Side-chain replacements in a minibinder against a DUF4286 protein

The target is a DUF4286 domain-containing protein from Bacteroidota.

Target sequence: MSKILYNVTVKIDHDVHEDWLRWMRRVHIPAIMETGMFIEHRISRLLGTDESDGFTYSIQYLSPNMTTYQLYQEKHAYLLQKDHQDRYKGKFVAFRTLMKVL

Starting minibinder, 93 residues: MEGLTYRIFEKDGKLHFKARRKGKNYELILKPNGGDVDLMFVGEFDEDISLMDVFSLIYELLKVFRSDLKAEGKDDKAELVEKAMEEVERVMR

Predicted complex (target, then binder):
């Protein structure tokens, strides 16, 4: 079975950037990993993007297969995404890319 | 966009664009979220593709979908696509 790479791209406003990165590393990413649905994660800052209105990060979570990823979406994703939205509403844009590792 | 075939359907409050191009399958899923949109893209990629190349592909697909939806008079769906384009643009520019 092919592994699934779940990539979340976030552009975060400058004024909340330090708070957001600390919260992501100490709270949010650990909470996602604690679901047991992902075997690895990586957070990277994207270079070569326009940074006049914020910084752009890629947060990648590796799932062992599509079934495990779908279980994450069914059981955990809504509340975890709501936690982020409630904290930073209006201060970020995000979109998600699901990739099958070939 | 050469070689692209796709279909549009709605399921569980989400607008789906299921596409195939050059032997690879893609799906773009848009869910209205208040005045915004949640975008999920599902794709088959070679390991050497960069995220910026993925973002560019997503944007080009959205352009095609918006154009076709407008041509069919489906302005509400085209507006949802436009919101998704704005999100991708902000990351890419």
């Amino acid at each position: 079975m092919s592994k699934i790479l779940y990539n979340v791209t976030v552009k975060i406003d400058h004024d909340v950037h330090e708070d957001w990165l600390r919260w992501m590393r100490r709270v949010h990413i650990p909470a996602i990993m604690e679901t047991g649905m992902f075997i690895e994660h990586r957070i990277s800052r994207l270079l070569g993007t326009d940074e006049s209105d914020g910084f752009t990060y890629s947060i990648q979570y590796l799932s062992p297969n599509m079934t495990t990823y779908q279980l994450y979406q069914e059981k955990h994703a809504y509340l975890l995404q709501k936690d982020h939205q409630d904290r930073y509403k209006g201060k970020f844009v995000a979109f998600r890319t699901l990739m099958k590792v070939l | 966009m050469e070689g692209l075939t796709y279909r549009i359907f709605e399921k569980d409050g989400k607008l789906h664009f299921k596409a195939r191009r050059k032997g690879k399958n893609y799906e773009l899923i848009l869910k209205p979220n208040g005045g915004d949109v949640d975008l999920m893209f599902v794709g088959e990629f070679d390991e050497d593709i960069s995220l910026m190349d993925v973002f560019s592909l997503i944007y080009e697909l959205l352009k095609v979908f918006r154009s076709d939806l407008k041509a069919e008079g489906k302005d509400d769906k085209a507006e949802l696509v436009e919101k998704a384009m704005e999100e991708v643009e902000r990351v890419m520019r």

The structures and the effects of every replacement are computed predictions, not measurements.

Trial 1. We begin with L to Y at position 39, on the binder's fourth strand. The leucine rests against target F95 and shares a backbone hydrogen bond with target R96. Against the starting design, our first baseline, the predicted outcome is a loss. The variant cannot be placed on the target with confidence, so we can only suspect that tyrosine is too bulky here.

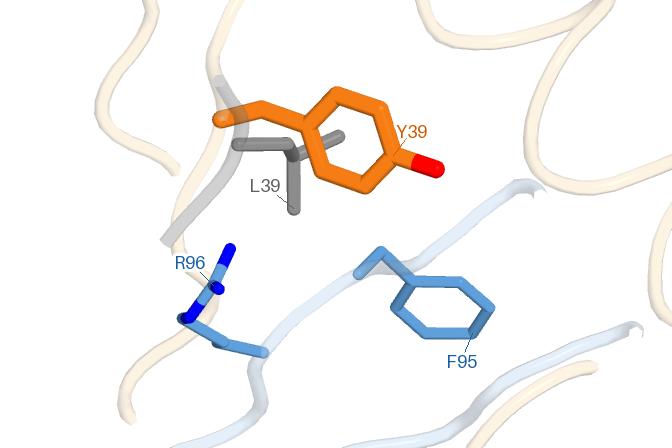
L to Y at position 39 near target F95 and R96, with the old side chain gray, the new one orange and target residues blue. Only one of the repeated predictions is pictured each time, with dashes for its possible hydrogen bonds; the description keeps to bonds found in a majority of the models.

Trial 2. Next we pair L to H at position 51, in the binder's first helix, with V to M at position 91, in its second. L51 grazes target N7 and S58, while V91 sits against target T9 and F95. Predicted binding is severely impaired. No reliable arrangement of the complex emerges, and either replacement could be responsible.

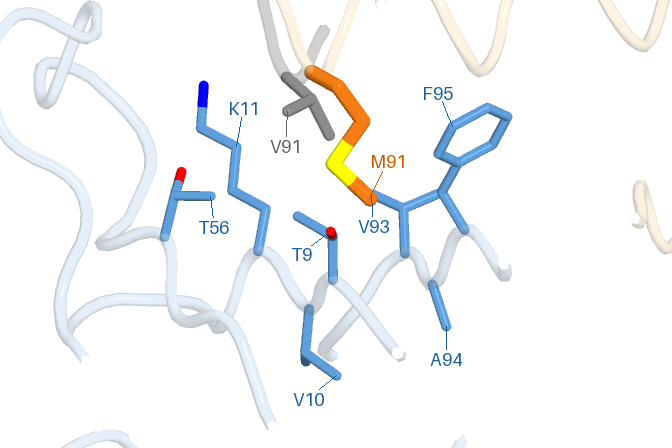
V to M at position 91, with target T9, T56 and F95 among the surrounding residues.

Trial 3. Now take R to V at position 90, in the second helix. The arginine forms salt bridges with target D13 and D53, leans on target V93, and hydrogen-bonds through its backbone to target K11. With valine, the binder is expected to bind about as before, and the baseline stays. Valine keeps the backbone bond and lies against target K11 and V93, so the salt bridges seem dispensable, or offset by the new packing.

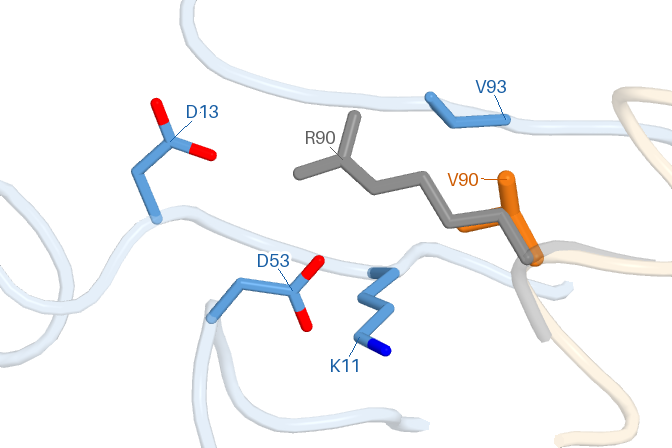
R to V at position 90, near target K11, D13, D53 and V93.

Trial 4. Here we model M to W at position 40 together with R to N at position 90. M40, on the fourth strand, lies against target R96, and R90 pairs with target D13 and D53. The combination appears to impair binding greatly. Without a trustworthy model of the complex, we have no contacts to explain why.

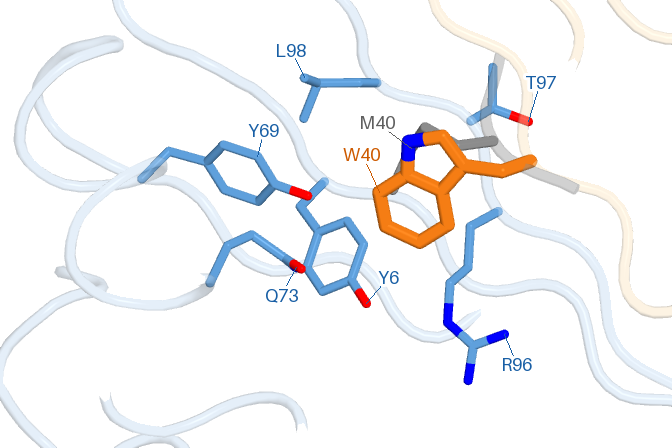
M to W at position 40, with nearby target residues including Y69, R96 and L98.

Trial 5. The replacement is V to K at position 88, where the second helix just brushes target F95. It weakens predicted binding. The binder's placement becomes uncertain, though a plausible reason is the cost of putting a charge in a nonpolar spot.

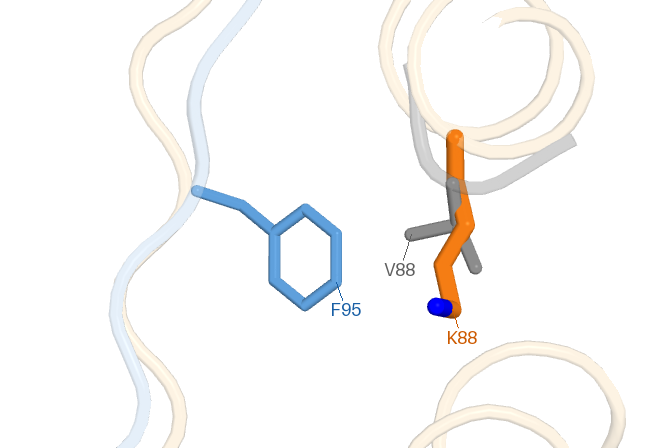
V to K at position 88, beside target F95.

Trial 6. We combine F to N at position 41 with F to W at position 55. F41, on the fourth strand, makes backbone hydrogen bonds with target R96 and L98 and covers target T97; F55, in the first helix, meets target T9 and F95. Relative to the baseline, the computed outcome is a loss. No dependable bound structure results, so we cannot separate removing one ring from enlarging the other.

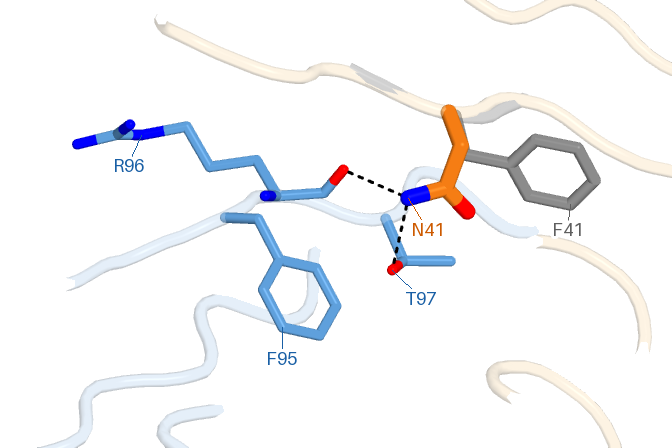
F to N at position 41, beside target F95, R96 and T97.

Trial 7. In the second helix, we make E to K at position 87 and R to Y at position 90. E87 only skims target A94 and F95, while R90 has its salt bridges to target D13 and D53. Predicted binding is greatly improved, and both replacements enter the baseline. K87 presses on target V93 and hydrogen-bonds to the backbone of target A94. Y90 keeps the backbone bond to target K11 and lies against target K11, D53 and V93. The helix probably fits this patch more closely, but the credit belongs to the pair.

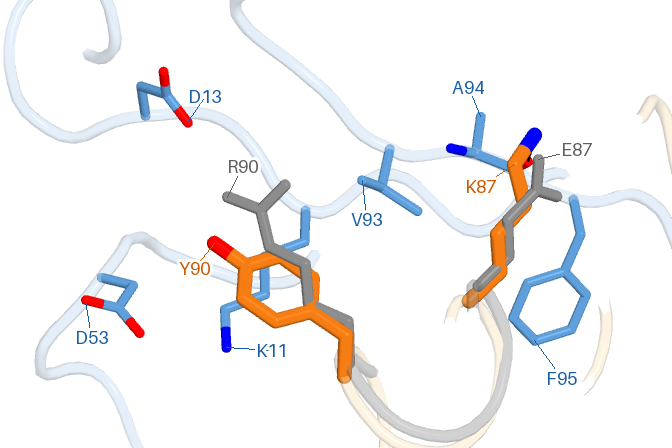
E to K at position 87 and R to Y at position 90, with target residues including K11, D53, V93 and A94.

Trial 8. Now consider F to N at position 55, whose ring touches target T9 and F95. With asparagine in place, the binder is predicted to hold the target about as before, so we keep F55. N55 retains only the contact with target F95, but binder V91 now reaches target K11 and V93, and binder M92 reaches target L46. These additions may compensate for the missing ring.

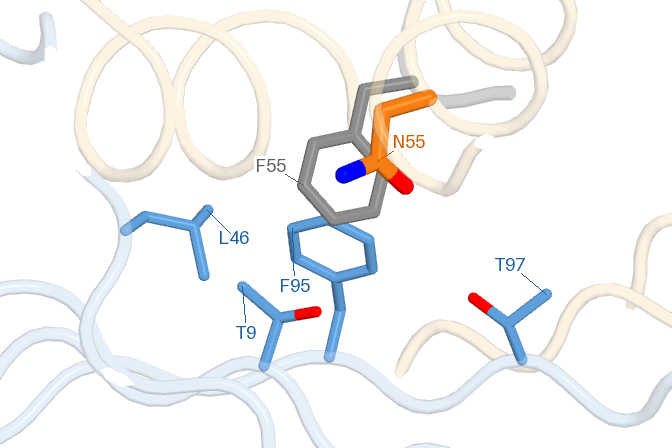
F to N at position 55, near target T9, L46, F95 and T97.

Trial 9. We model Y to F at position 90 with R to L at position 93, the binder's last residue. Y90 contacts target K11, D53 and V93. R93 has a backbone hydrogen bond with target D50 and a salt bridge with target D53, although it sits near the like charge of target K11. Together the replacements appear to impair binding sharply. F90 keeps the tyrosine's contacts, whereas L93 loses its polar links and hardly reaches target D50. That points toward position 93, without excluding a role for the tyrosine hydroxyl.

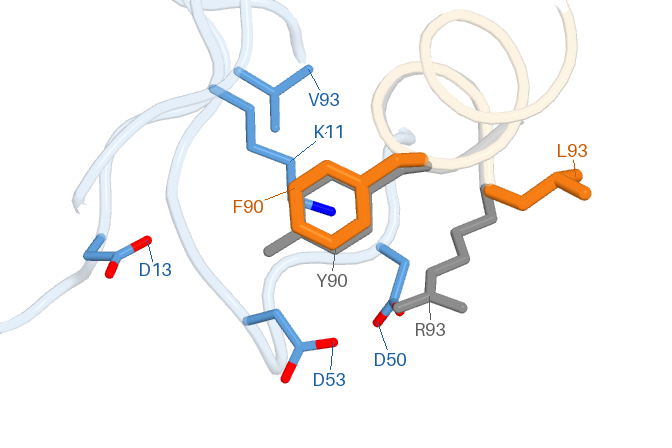
Y to F at position 90 and R to L at position 93, with target residues including K11, D50 and D53.

Trial 10. This trial joins M to R at position 52 with R to K at position 93. M52, in the first helix, lightly touches target L46, and R93 engages target D50 and D53. The pair leaves predicted binding essentially unchanged and is not carried forward. R52 only skirts target L47, G48 and T49. K93 preserves the backbone bond and salt bridge and rests on target D50, suggesting that either positive side chain can serve there.

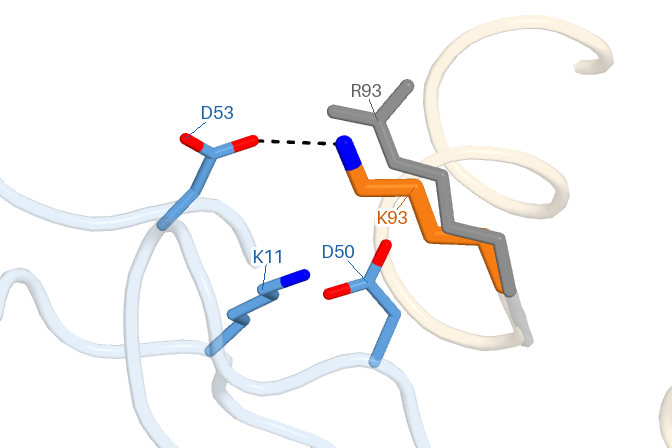
R to K at position 93, near target K11, D50 and D53.

Trial 11. Next come G to Y at position 43 and K to Y at position 87. G43, on the fourth strand, pairs its backbone with target L98 and K100, while K87 contacts target V93 and A94. Compared with the baseline, the predicted outcome is a large loss. Y43 keeps the backbone bonds and adds contact with target T97 and M99. Y87 stays on target V93 but lacks the bond to target A94, and binder L51 leaves target N7. The lost bond or crowding at position 43 could be the cause.

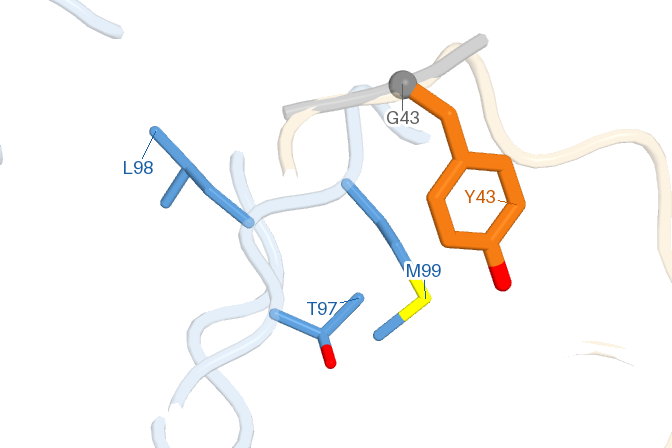
G to Y at position 43, beside target T97, L98 and M99.

Trial 12. We try L to F at position 51, where the baseline leucine rests on target N7. Modelled binding is impaired. The ring meets target L46 and S58 instead, while binder G43 loses its backbone bond to target K100 and binder V88 loses contact with target F95. The larger side chain may be nudging the binder out of position.

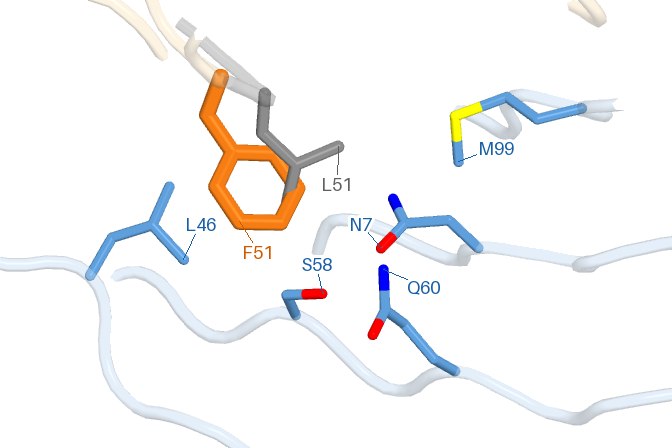
L to F at position 51, with target N7, L46 and S58 among its neighbours.

Trial 13. Back on the strand, we make M to E at position 40, which lies against target R96. Once it carries glutamate, the binder is expected to bind more loosely. E40 still touches target R96 and adds a hydrogen bond to target Y69, but forms no salt bridge. That bond perhaps fails to repay the cost of drawing a carboxylate away from water.

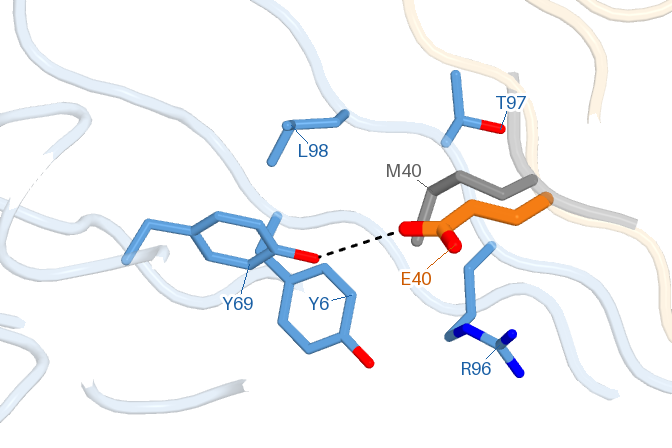
M to E at position 40, with target residues including Y69 and R96.

Trial 14. One residue along, we model F to R at position 41. The phenylalanine covers target T97, and its backbone pairs with target R96 and L98. The replacement appears to impair binding severely. R41 touches target F95 and T97 and bonds to the backbone of target R96, but its backbone-to-backbone pairing survives only with target L98. The nonpolar ring likely supports the strand pairing better than a flexible, charged chain does.

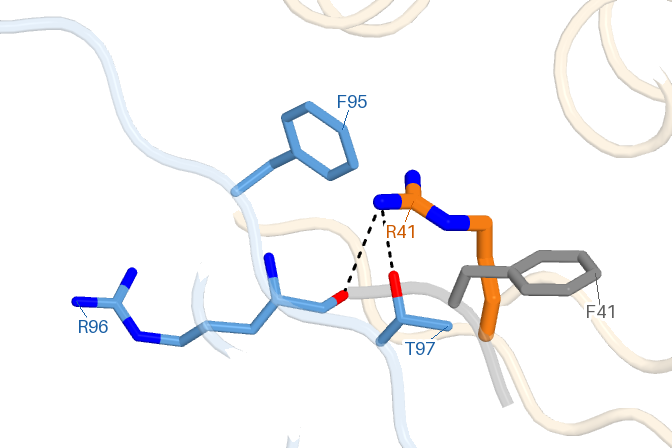
F to R at position 41, beside target F95, R96 and T97.

Trial 15. Now we make M to L at position 40, again replacing the methionine that lies on target R96. This strengthens predicted binding, and L40 joins the baseline. Leucine keeps that contact and also reaches target T97. Set beside glutamate, and less directly the tryptophan tried in a pair, it suggests that a compact nonpolar side chain suits this site.

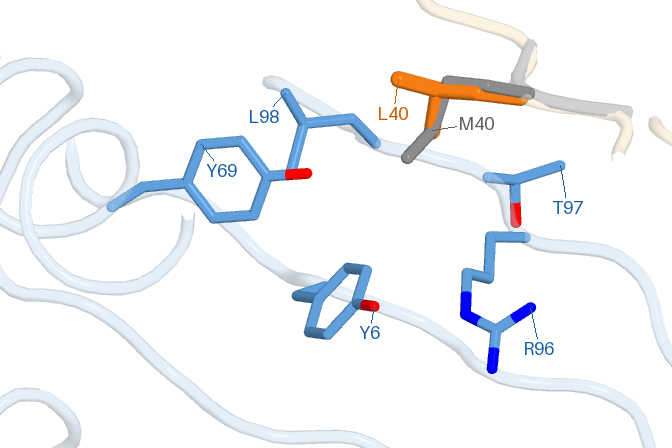
M to L at position 40, with target residues including R96 and T97.

Trial 16. The replacement is V to D at position 42, a strand residue that sits against target L98. Against the baseline, the computed outcome is a large loss. Aspartate still touches target L98, while binder L40 loses target T97. Pressing a charge against a leucine probably sacrifices favorable hydrophobic contact, and aspartate also suits a strand less well than valine.

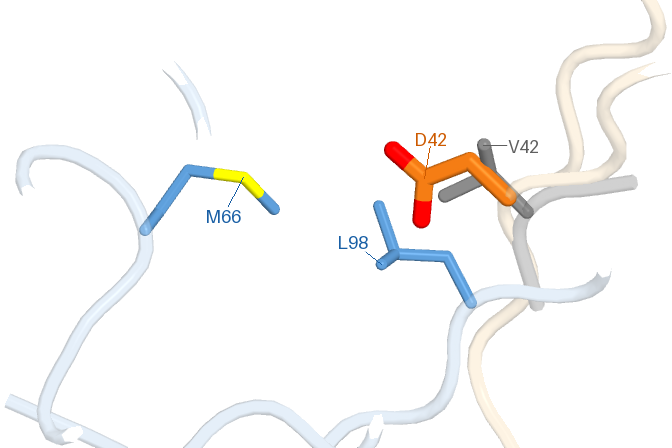
V to D at position 42, near target M66 and L98.

Trial 17. We turn to L to Y at position 51, replacing the leucine that contacts target N7. Predicted binding is heavily impaired. Tyrosine settles against target L46 instead, and binder K87 loses its hydrogen bond to target A94. As with phenylalanine, a ring here seems to disturb contacts some distance away.

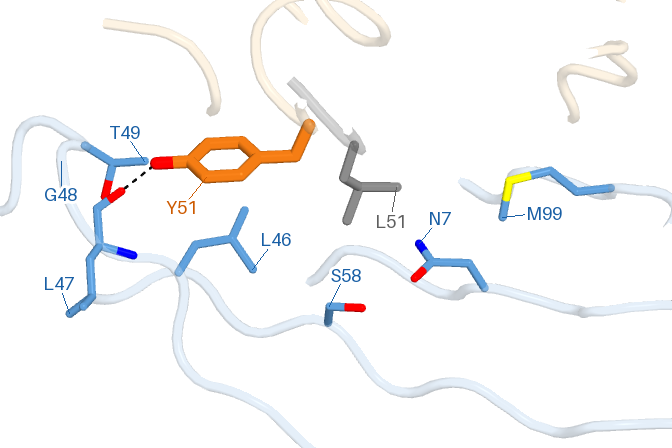
L to Y at position 51, with target N7, L46 and S58 among the residues shown.

Trial 18. Here we combine F to Y at position 55 with V to D at position 88. Both old residues touch target F95, and F55 also meets target T9. With these replacements, the binder is predicted to bind far more loosely. Y55 gains hydrogen bonds to target N7 and T9, but binder L39 and K87 lose theirs to the target backbone, and binder V91 leaves target F95. D88 puts a charge against that target ring, a plausible cause given trial 5, although its effect is not isolated.

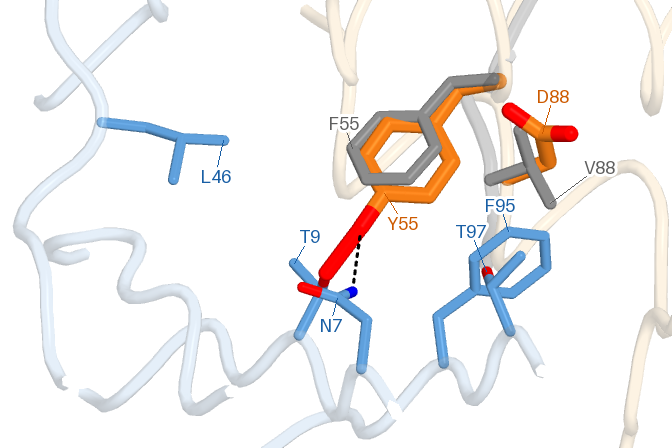
F to Y at position 55 and V to D at position 88, with target residues including N7, T9 and F95.

Trial 19. We model I to E at position 58, in the first helix, where isoleucine makes only glancing contact with target F95 and T97. It appears to enhance binding greatly, and E58 enters the baseline. The glutamate itself merely grazes target F95. Binder F55 gains contact with target L46, and binder R93 regains a salt bridge to target D53 that the previous baseline lacks. Both also appear in trial 17, however, so the contacts do not explain this gain.

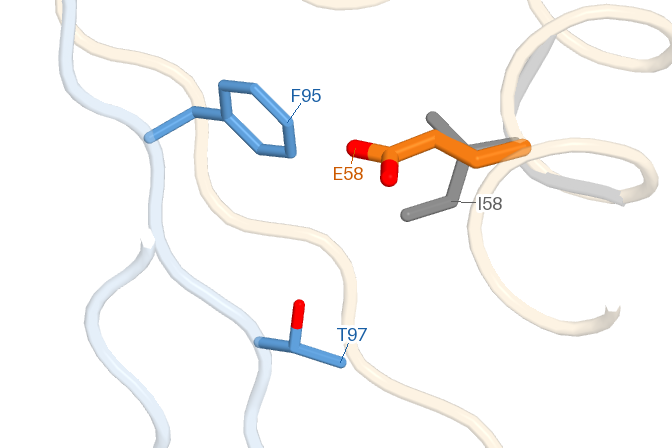
I to E at position 58, near target F95 and T97.

The best design overall carries M to L at position 40, I to E at position 58, E to K at position 87 and R to Y at position 90. Its interface is modelled with confidence, and its predicted binding is far better than that of the start.

Final sequence: MEGLTYRIFEKDGKLHFKARRKGKNYELILKPNGGDVDLLFVGEFDEDISLMDVFSLEYELLKVFRSDLKAEGKDDKAELVEKAMEKVEYVMR

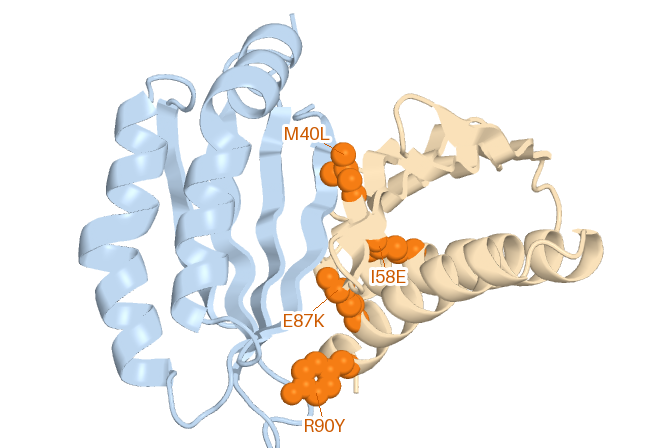
The whole final complex, with the target pale blue, the binder pale orange and the side chains that differ from the start as orange spheres.

So what does this target want from a binder? The predictions favor a strand, binder positions 39 to 43, that pairs its backbone with target R96 and L98 and covers the neighbouring surface with nonpolar side chains. That means leucine at 39 and 40, phenylalanine at 41 and valine at 42, with glycine retained at 43.

On the binder's helices, they favor leucine at 51 and valines at 88 and 91 against target F95, though position 91 is varied only in a pair. Position 55 accepts phenylalanine or asparagine, and glutamate is preferred to isoleucine at 58 for reasons that remain unclear. Lysine at 87 and tyrosine at 90 are favored together around target V93, with arginine or lysine at binder position 93 facing target D53.

The predictions argue against charges at binder positions 40, 41, 42 and 88, and against aromatic rings at 39 and 51. They also discourage trading away backbone hydrogen bonds for new side-chain contacts.